Mutational analysis of a minibinder designed against arsenate reductase

The target was an arsenate reductase from Pseudomonadota, an enzyme that reduces arsenate to arsenite. Its site consisted mainly of loops, bordered by helix and strand, and presented both charged and nonpolar side chains to a helical minibinder of 87 residues.

Target sequence: MQVEIWHNPACGTSRNTLALIRHVGIEPTIIEYLRDPPDKQRLRDAIAAAGIGVRDAIRDKQPEYRALGLDDPSLSDDALLDAMIATPVLINRPFVFTPMGARLCRPDSSLVLDILPPCDRPFAKEDGEVVIDANGQRVR

Starting binder sequence: GEALRRLVRELQPVEDEVEAAYYEIPPKDPAARRELRRFLEENPRAAAYFYYIFIGYPEAAGEFTEEELRIMERAFRRLLAEVERRQ

In silico complex, binder last:
């Protein structure tokens, strides 16, 4: 199964998402999107495939968000996408793509399980938070 | 184990600071590289978080010098030992 993750190694949610993909038995294509960013069309398609709005894909806690005036609600989606491409730190993470769909796996990395094959092997996040329990039941 | 998980939880507040520093790598000149070293020395929790990233994603370590990696490792090992003593 082909899986792609737009990964940020400094982000715990991104690392937990990557660990879940590997736990299912899949080695994904890892795109460090801050070093190898998508073009505008790819980003627009990713957001649409994930079933979210453009503002849901913006990391609004970045200082650049306010510095560029992106909190202005009158800005078009096209203007927001332009800003995200010019300043890739604004792209929220991680996006994951599989043959089963796409997700922005935030705030919960366990969202990735919606687009992966079923897995009943126990899994806990880096901080010990359980995602798949000892009985193989998804608790998130 | 449990000590590592506790350390990871304790280090969560430095994640944004570490991310910002991570994406300034490689430093563009010797002055920027000196600033990176000072940052790592003055911010042992951030240095430890860097080291933790490289355990699970060693490709991320490639732009650091051996001395920078040693600073990170020493910070990580010291903080982990402190957590272990509290258990």
């Amino acid at each position: 199964m082909q899986v792609e993750i737009w990964h940020n190694p400094a982000c715990g949610t991104s690392r937990n998402t990557l660990a879940l993909i590997r736990h299912v038995g899949i080695e994904p294509t890892i795109i460090e999107y801050l070093r190898d960013p998508p073009d505008k069309q790819r980003l627009r398609d990713a957001i649409a495939a994930a079933g979210i709005g453009v503002r849901d894909a913006i990391r609004d806690k970045q200082p650049e968000y306010r510095a560029l005036g992106l909190d202005d609600p009158s800005l078009s989606d096209d203007a927001l996408l332009d800003a995200m491409i010019a300043t890739p730190v604004l792209i929220n993470r991680p996006f994951v793509f599989t043959p089963m769909g796409a997700r922005l796996c935030r705030p919960d990395s366990s969202l990735v399980l919606d687009i992966l094959p079923p897995c009943d092997r126990p899994f806990a996040k880096e901080d010990g938070e359980v995602v798949i329990d000892a009985n193989g039941q998804r608790v998130r | 184990g449990e000590a590592l998980r506790r350390l990871v939880r304790e280090l969560q507040p430095v994640e944004d600071e570490v991310e910002a520093a991570y994406y300034e790598i490689p430093p563009k000149d010797p002055a920027a590289r000196r600033e990176l070293r000072r940052f790592l020395e003055e911010n042992p929790r951030a240095a430890a978080y860097f080291y933790y990233i490289f355990i699970g994603y060693p490709e991320a370590a490639g732009e650091f010098t051996e001395e920078e990696l040693r600073i990170m490792e020493r910070a990580f090992r010291r903080l982990l030992a402190e957590v272990e003593r509290r258990q």

All structures and changes in binding came from prediction, not experiment. Each trial introduced binder mutations into the running best, initially the starting design, and was judged against it.

Following E19A+I53R+Y57W, the binder in trial 1 was predicted to bind much more weakly. In the starting design, E19 on helix 1 had hydrogen-bonded to target N8 and formed a salt bridge with R93. I53 on helix 3 had covered target P9 and A10, while the loop residue Y57 lay against H7, P9 and I30 and hydrogen-bonded to E32. The variant could not be placed reliably, so the damage could not be traced to particular contacts.

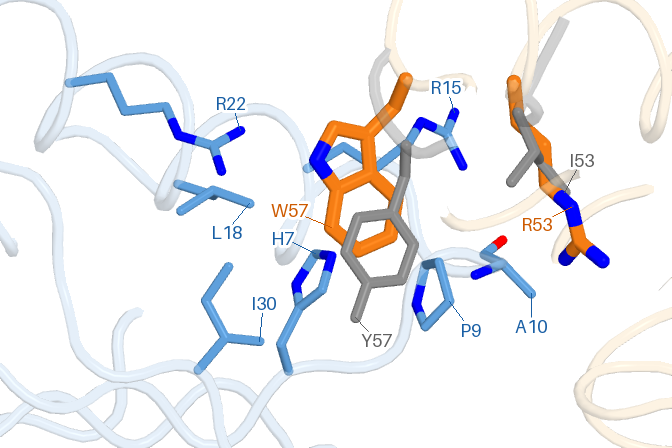
Y57W and I53R near target H7, P9, A10 and I30, with old side chains in gray, new ones in orange and target residues in blue. These views use one predicted model apiece and draw its polar contacts as dashes; the text goes by what most predictions agree on, which may be fewer bonds.

When E15D+G56Y was introduced in trial 2, predicted binding declined sharply. E15 on helix 1 had hydrogen-bonded to the backbone of target G12, whereas the shorter aspartate only grazed A10. Y56 on helix 3 gained packing against target E126. Lost reach at position 15 or excess bulk at position 56 could have been responsible.

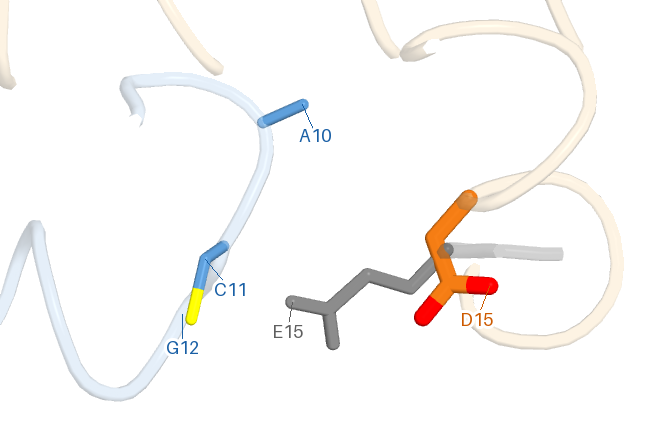
E15D beside target A10, C11 and G12.

The predicted effect of G56V+E63D in trial 3 was an improvement. Valine packed against target R15, which glycine had not done, and D63 on helix 4 formed a salt bridge with R35 where glutamate had lacked a stable partner. Binder Y57 also reached target L18, although binder I25 lost its backbone hydrogen bond to R35. Either mutation might have supplied the gain, and both were carried forward.

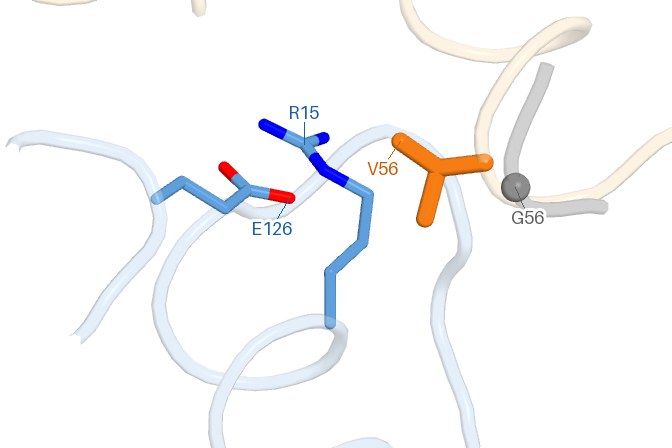
G56V with target R15 and E126.

Following R5H in trial 4, the binder was predicted to bind more strongly. Arginine, near the start of helix 1, had simply rested on target D127 and G128. Histidine kept those contacts, added packing on E126 and hydrogen-bonded to the backbone of E126 and G128. Its compact polar ring apparently suited the exposed backbone of this loop, and it joined the running best.

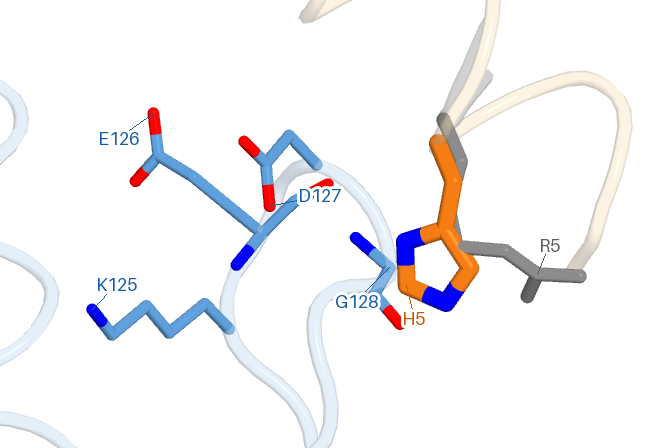
R5H beside the target loop from K125 to G128.

When H5D was introduced in trial 5, predicted binding declined. Aspartate still touched target D127 and G128 but lost the backbone hydrogen bonds and the packing on E126. A carboxylate cannot ordinarily donate hydrogen bonds, and its charge was probably unwelcome beside an acidic loop. H5 was retained.

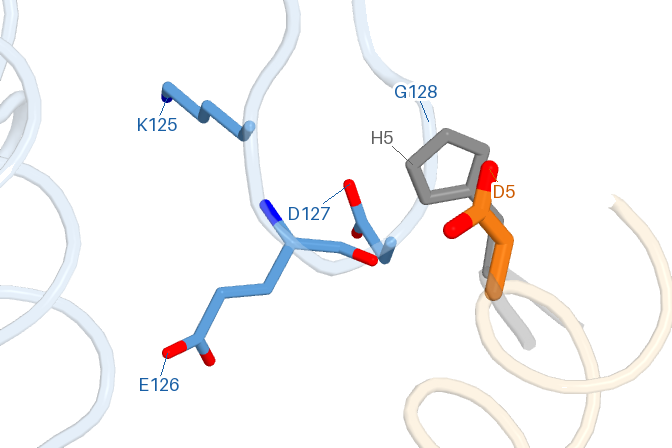
H5D with target K125, E126, D127 and G128.

The effect of H5R+Y57D+L79A in trial 6 was a reduction in predicted binding. Restoring arginine gave up the histidine's hydrogen bonds, and D57 only brushed target P9, leaving the patch that tyrosine had covered. Position 79 on helix 5 made no lasting target contact with either side chain. Trial 4 implied a cost for the reversion, to which the missing aromatic ring probably added.

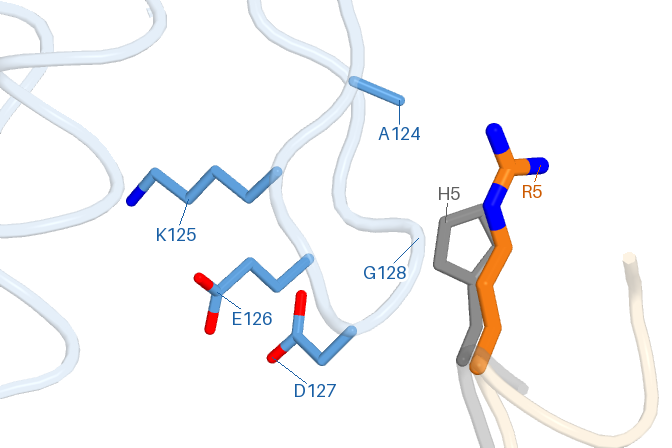
H5R alongside target residues A124 to G128.

Following Y23E+P26L+P27S, all on helix 1, the binder in trial 7 was predicted to bind more strongly. Y23 had hydrogen-bonded to target N8 and packed on N8 and L34. Glutamate kept that bond, added another to Q62 and contacted V89. L26 now supplied nonpolar contact with target L34, which proline had not, while S27 stayed clear of the target. Binder E19 also gained a salt bridge to target R59. The three mutations were carried forward together, their separate contributions unresolved.

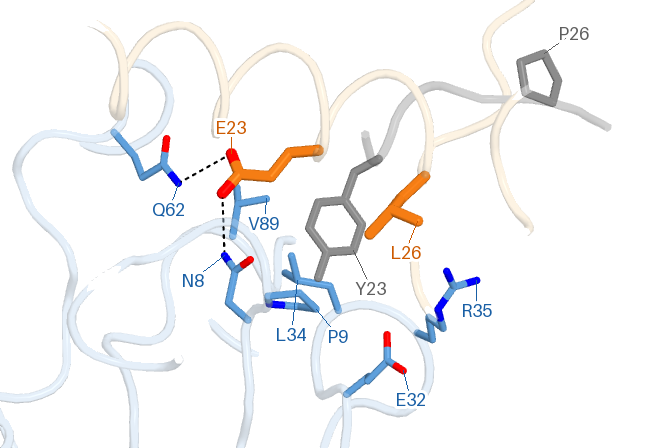
Y23E and P26L with target N8, L34, Q62 and V89.

When D16N+Y52G was introduced in trial 8, predicted binding fell steeply. D16 on helix 1 had formed salt bridges with target R59 and K61, but neutral asparagine made only marginal contact with R59. Glycine removed both the packing and the hydrogen bond that Y52 had offered target E126, and might also have destabilized helix 3. Two separate attachments were thus lost at once.

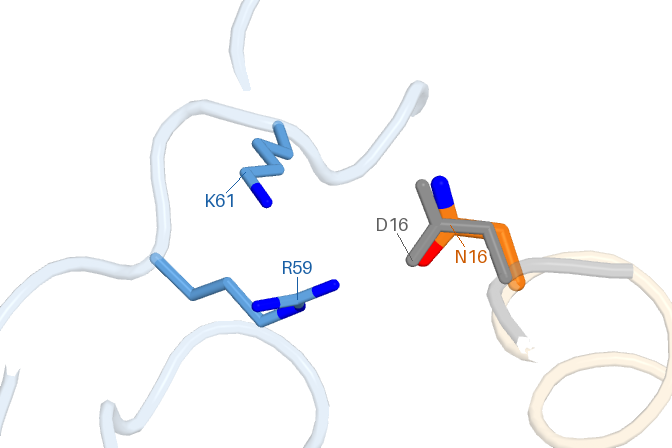
D16N facing target R59 and K61.

The predicted effect of E23L+Y57W in trial 9 was a reduction. Leucine packed on target L34 and V89 but could not hydrogen-bond to N8 or Q62. Tryptophan covered the same target residues as tyrosine, without the hydrogen bond to E32. Binder V8, L26 and A60 also lost packing contacts. Nonpolar surface seemed not to compensate for these combined losses.

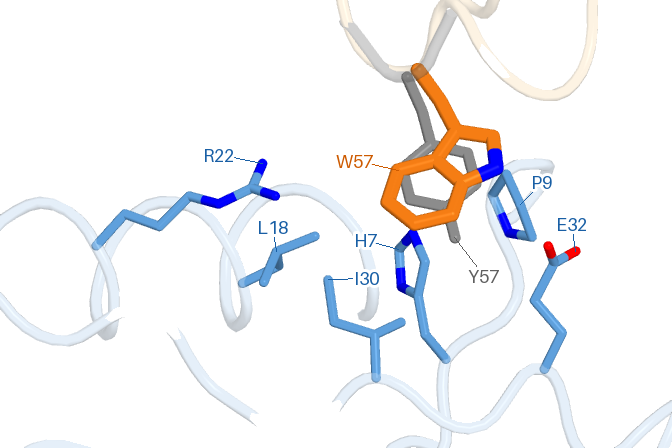
Y57W among target H7, P9, L18, I30 and E32.

Following E19D+E23K+D63F in trial 10, the binder was expected to bind far more weakly. D19 still reached target N8 and A10 but lost the salt bridges to R59 and R93. K23 kept a hydrogen bond to target Q62 while bringing positive charge close to R59, and F63 merely packed against R35. All three mutations plausibly worsened the electrostatic match to the target's arginines.

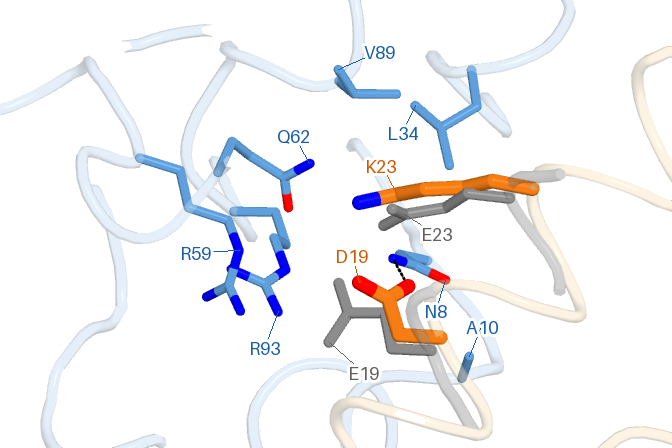
E19D and E23K near target N8, R59, Q62 and R93.

When V8M+Y52L was introduced in trial 11, predicted binding declined substantially. Methionine on helix 1 packed on target E126 and D127, as valine had. Leucine, however, lost the tyrosine's hold on E126 and scarcely contacted R15. Binder Q12 and E15 also lost their hydrogen bonds to target D127 and G12, respectively. Together with trial 8, this suggested a need for the tyrosine's ring and hydroxyl, although neither trial changed it alone.

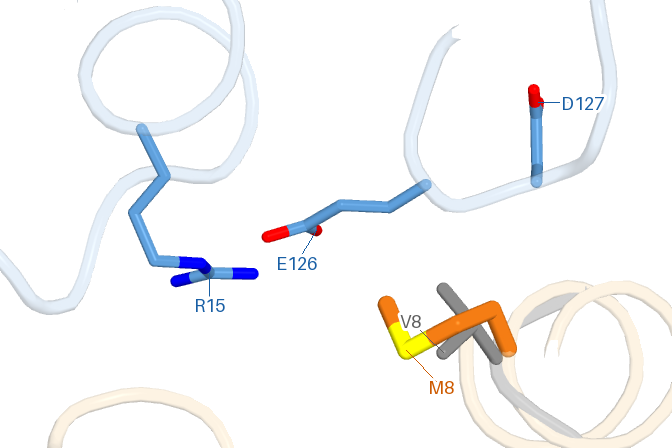
V8M with target R15, E126 and D127.

The effect of Q12K+E15K+Y49W in trial 12 was a large predicted reduction. On helix 1, K12 lost the hydrogen bond to target D127 despite its complementary charge, and K15 no longer engaged G12. On helix 3, W49 lacked the hydroxyl with which tyrosine could bond to target R15. Binder E19 also lost its links to target N8 and R59, suggesting that the disturbance spread beyond the mutated positions.

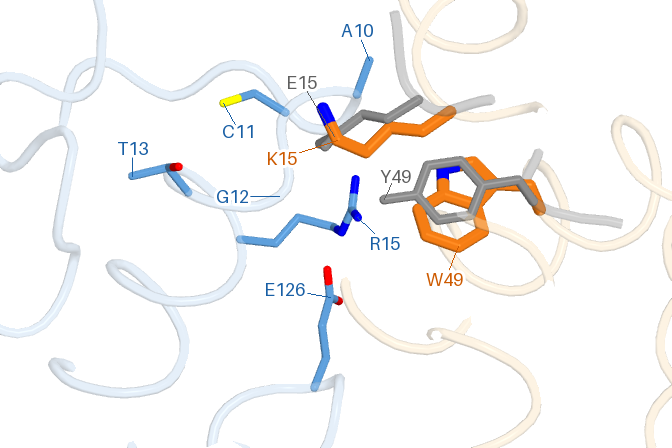
E15K and Y49W near target G12, T13 and R15.

Following H5F+E15Q+E19M in trial 13, the binder was predicted to bind much more weakly. No dependable complex emerged, so the new contacts were unknown. Chemically, phenylalanine could not reproduce the histidine's hydrogen bond to the backbone of target E126, and the other mutations removed two negative charges, including the partner of target R59 and R93.

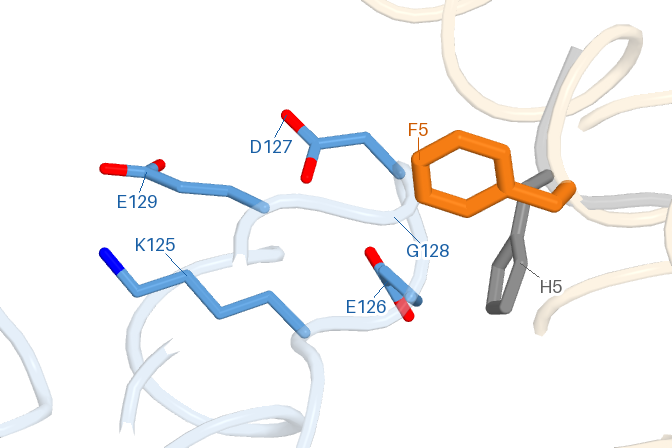
H5F beside target K125 to E129, with the variant overlaid on the pose of the running best.

When H5R+Q12R+E23Y was introduced in trial 14, predicted binding held roughly steady. R5 again lacked backbone hydrogen bonding, and Y23 exchanged bonds to target N8 and Q62 for packing on L34 and V89. However, R12 formed a salt bridge with target D127, and binder E15 gained one with target R15. These gains may have offset the losses, and the running best was kept.

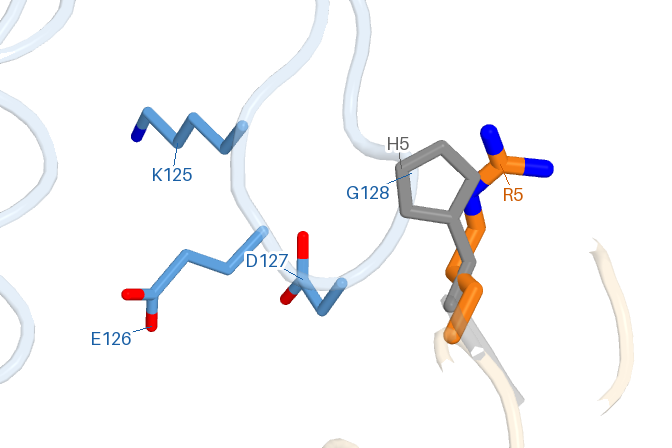
H5R against target K125, E126, D127 and G128.

The predicted effect of E19V+Y57N in trial 15 was a large reduction. Valine retained packing on target A10 but none of the glutamate's polar interactions. Asparagine hydrogen-bonded to target E126 instead of E32 and left the patch around P9 and I30. One new hydrogen bond was apparently a poor exchange for two well-connected side chains.

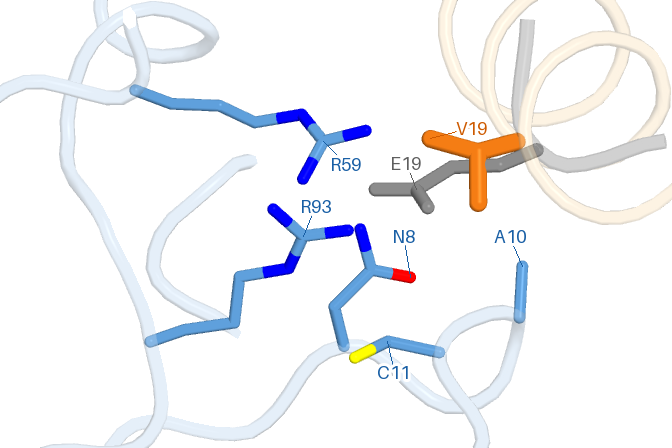
E19V with target N8, A10, R59 and R93.

Following A20T+E23Y+D63E in trial 16, the binder was predicted to bind about as strongly as before, and the mutations were not adopted. Position 20 on helix 1 remained out of contact, and E63 preserved the salt bridge to target R35. Y23 again packed on target L34 and V89, and binder E15 again paired with target R15. Glutamate therefore seemed dispensable at position 23, so the gain in trial 7 may have owed something to the proline replacements.

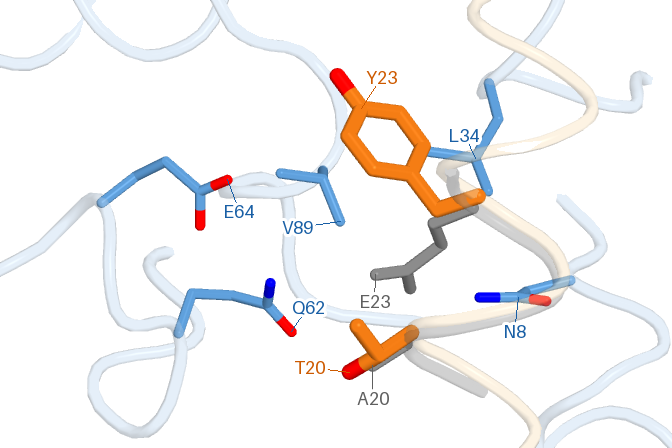
E23Y and A20T near target N8, L34, Q62 and V89.

When E19V+Y57L+A60F was introduced in trial 17, predicted binding declined sharply. V19 again kept only target A10, and L57 contacted just P9 and R15. F60 on helix 4 extended the alanine's contact with target P9 to H7 and E32, partly covering the surface that tyrosine had left. This ring did not make up for the other changes, probably in part because it restored none of the lost polar interactions.

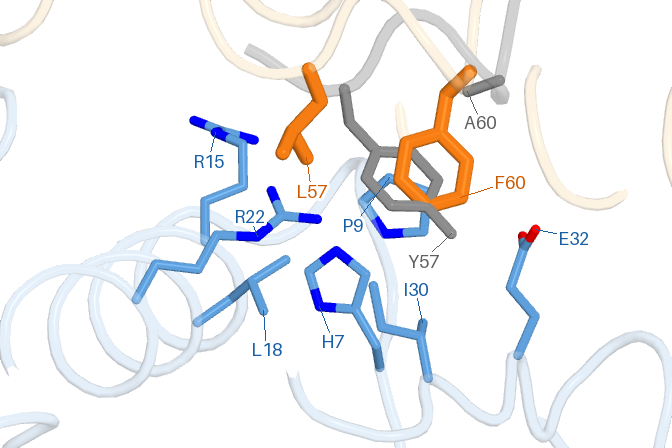
Y57L and A60F near target H7, P9, R15 and E32.

The best design overall was that of trial 7, which carried R5H+Y23E+P26L+P27S+G56V+E63D. It had a confidently modelled interface and was predicted to bind far more strongly than the starting design.

Final binder sequence: GEALHRLVRELQPVEDEVEAAYEEILSKDPAARRELRRFLEENPRAAAYFYYIFIVYPEAAGDFTEEELRIMERAFRRLLAEVERRQ

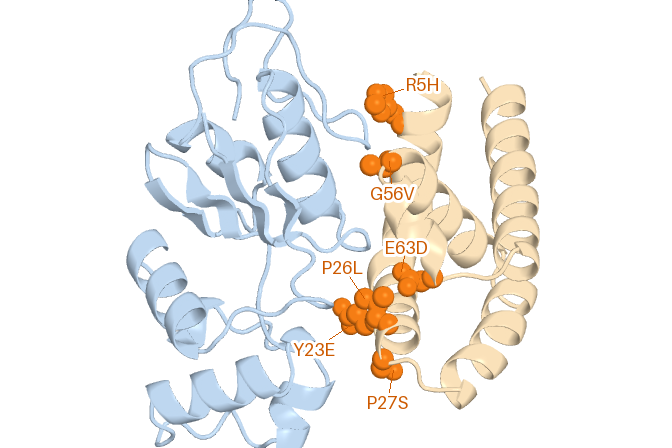
The final complex, with the target in pale blue, the binder in pale orange and side chains differing from the start as orange spheres.

Taken together, the predictions favored an acidic face on binder helix 1: D16 against target R59 and K61, E19 against N8, R59 and R93, and E15 reaching the G12 backbone. They also favored tyrosines that both packed and hydrogen-bonded, with binder Y57 on the target patch of H7, P9, L18, I30 and E32, and binder Y52 on E126. Binder I53 covered target P9 and A10, and binder Y49 bonded to target R15. These preferences were inferred from combined mutations, whereas single mutations established histidine as preferred over arginine or aspartate at binder position 5, beside the target's acidic loop.

Around this core, the better designs placed valine at binder position 56 against target R15, leucine at 26 against L34 and an acidic residue at 63 against R35, while position 23 accepted glutamate or tyrosine. The predictions argued against shortening or neutralizing the acids at binder positions 15, 16 and 19, replacing the interface tyrosines, or bringing like charge toward target R59 or the E126–D127 loop.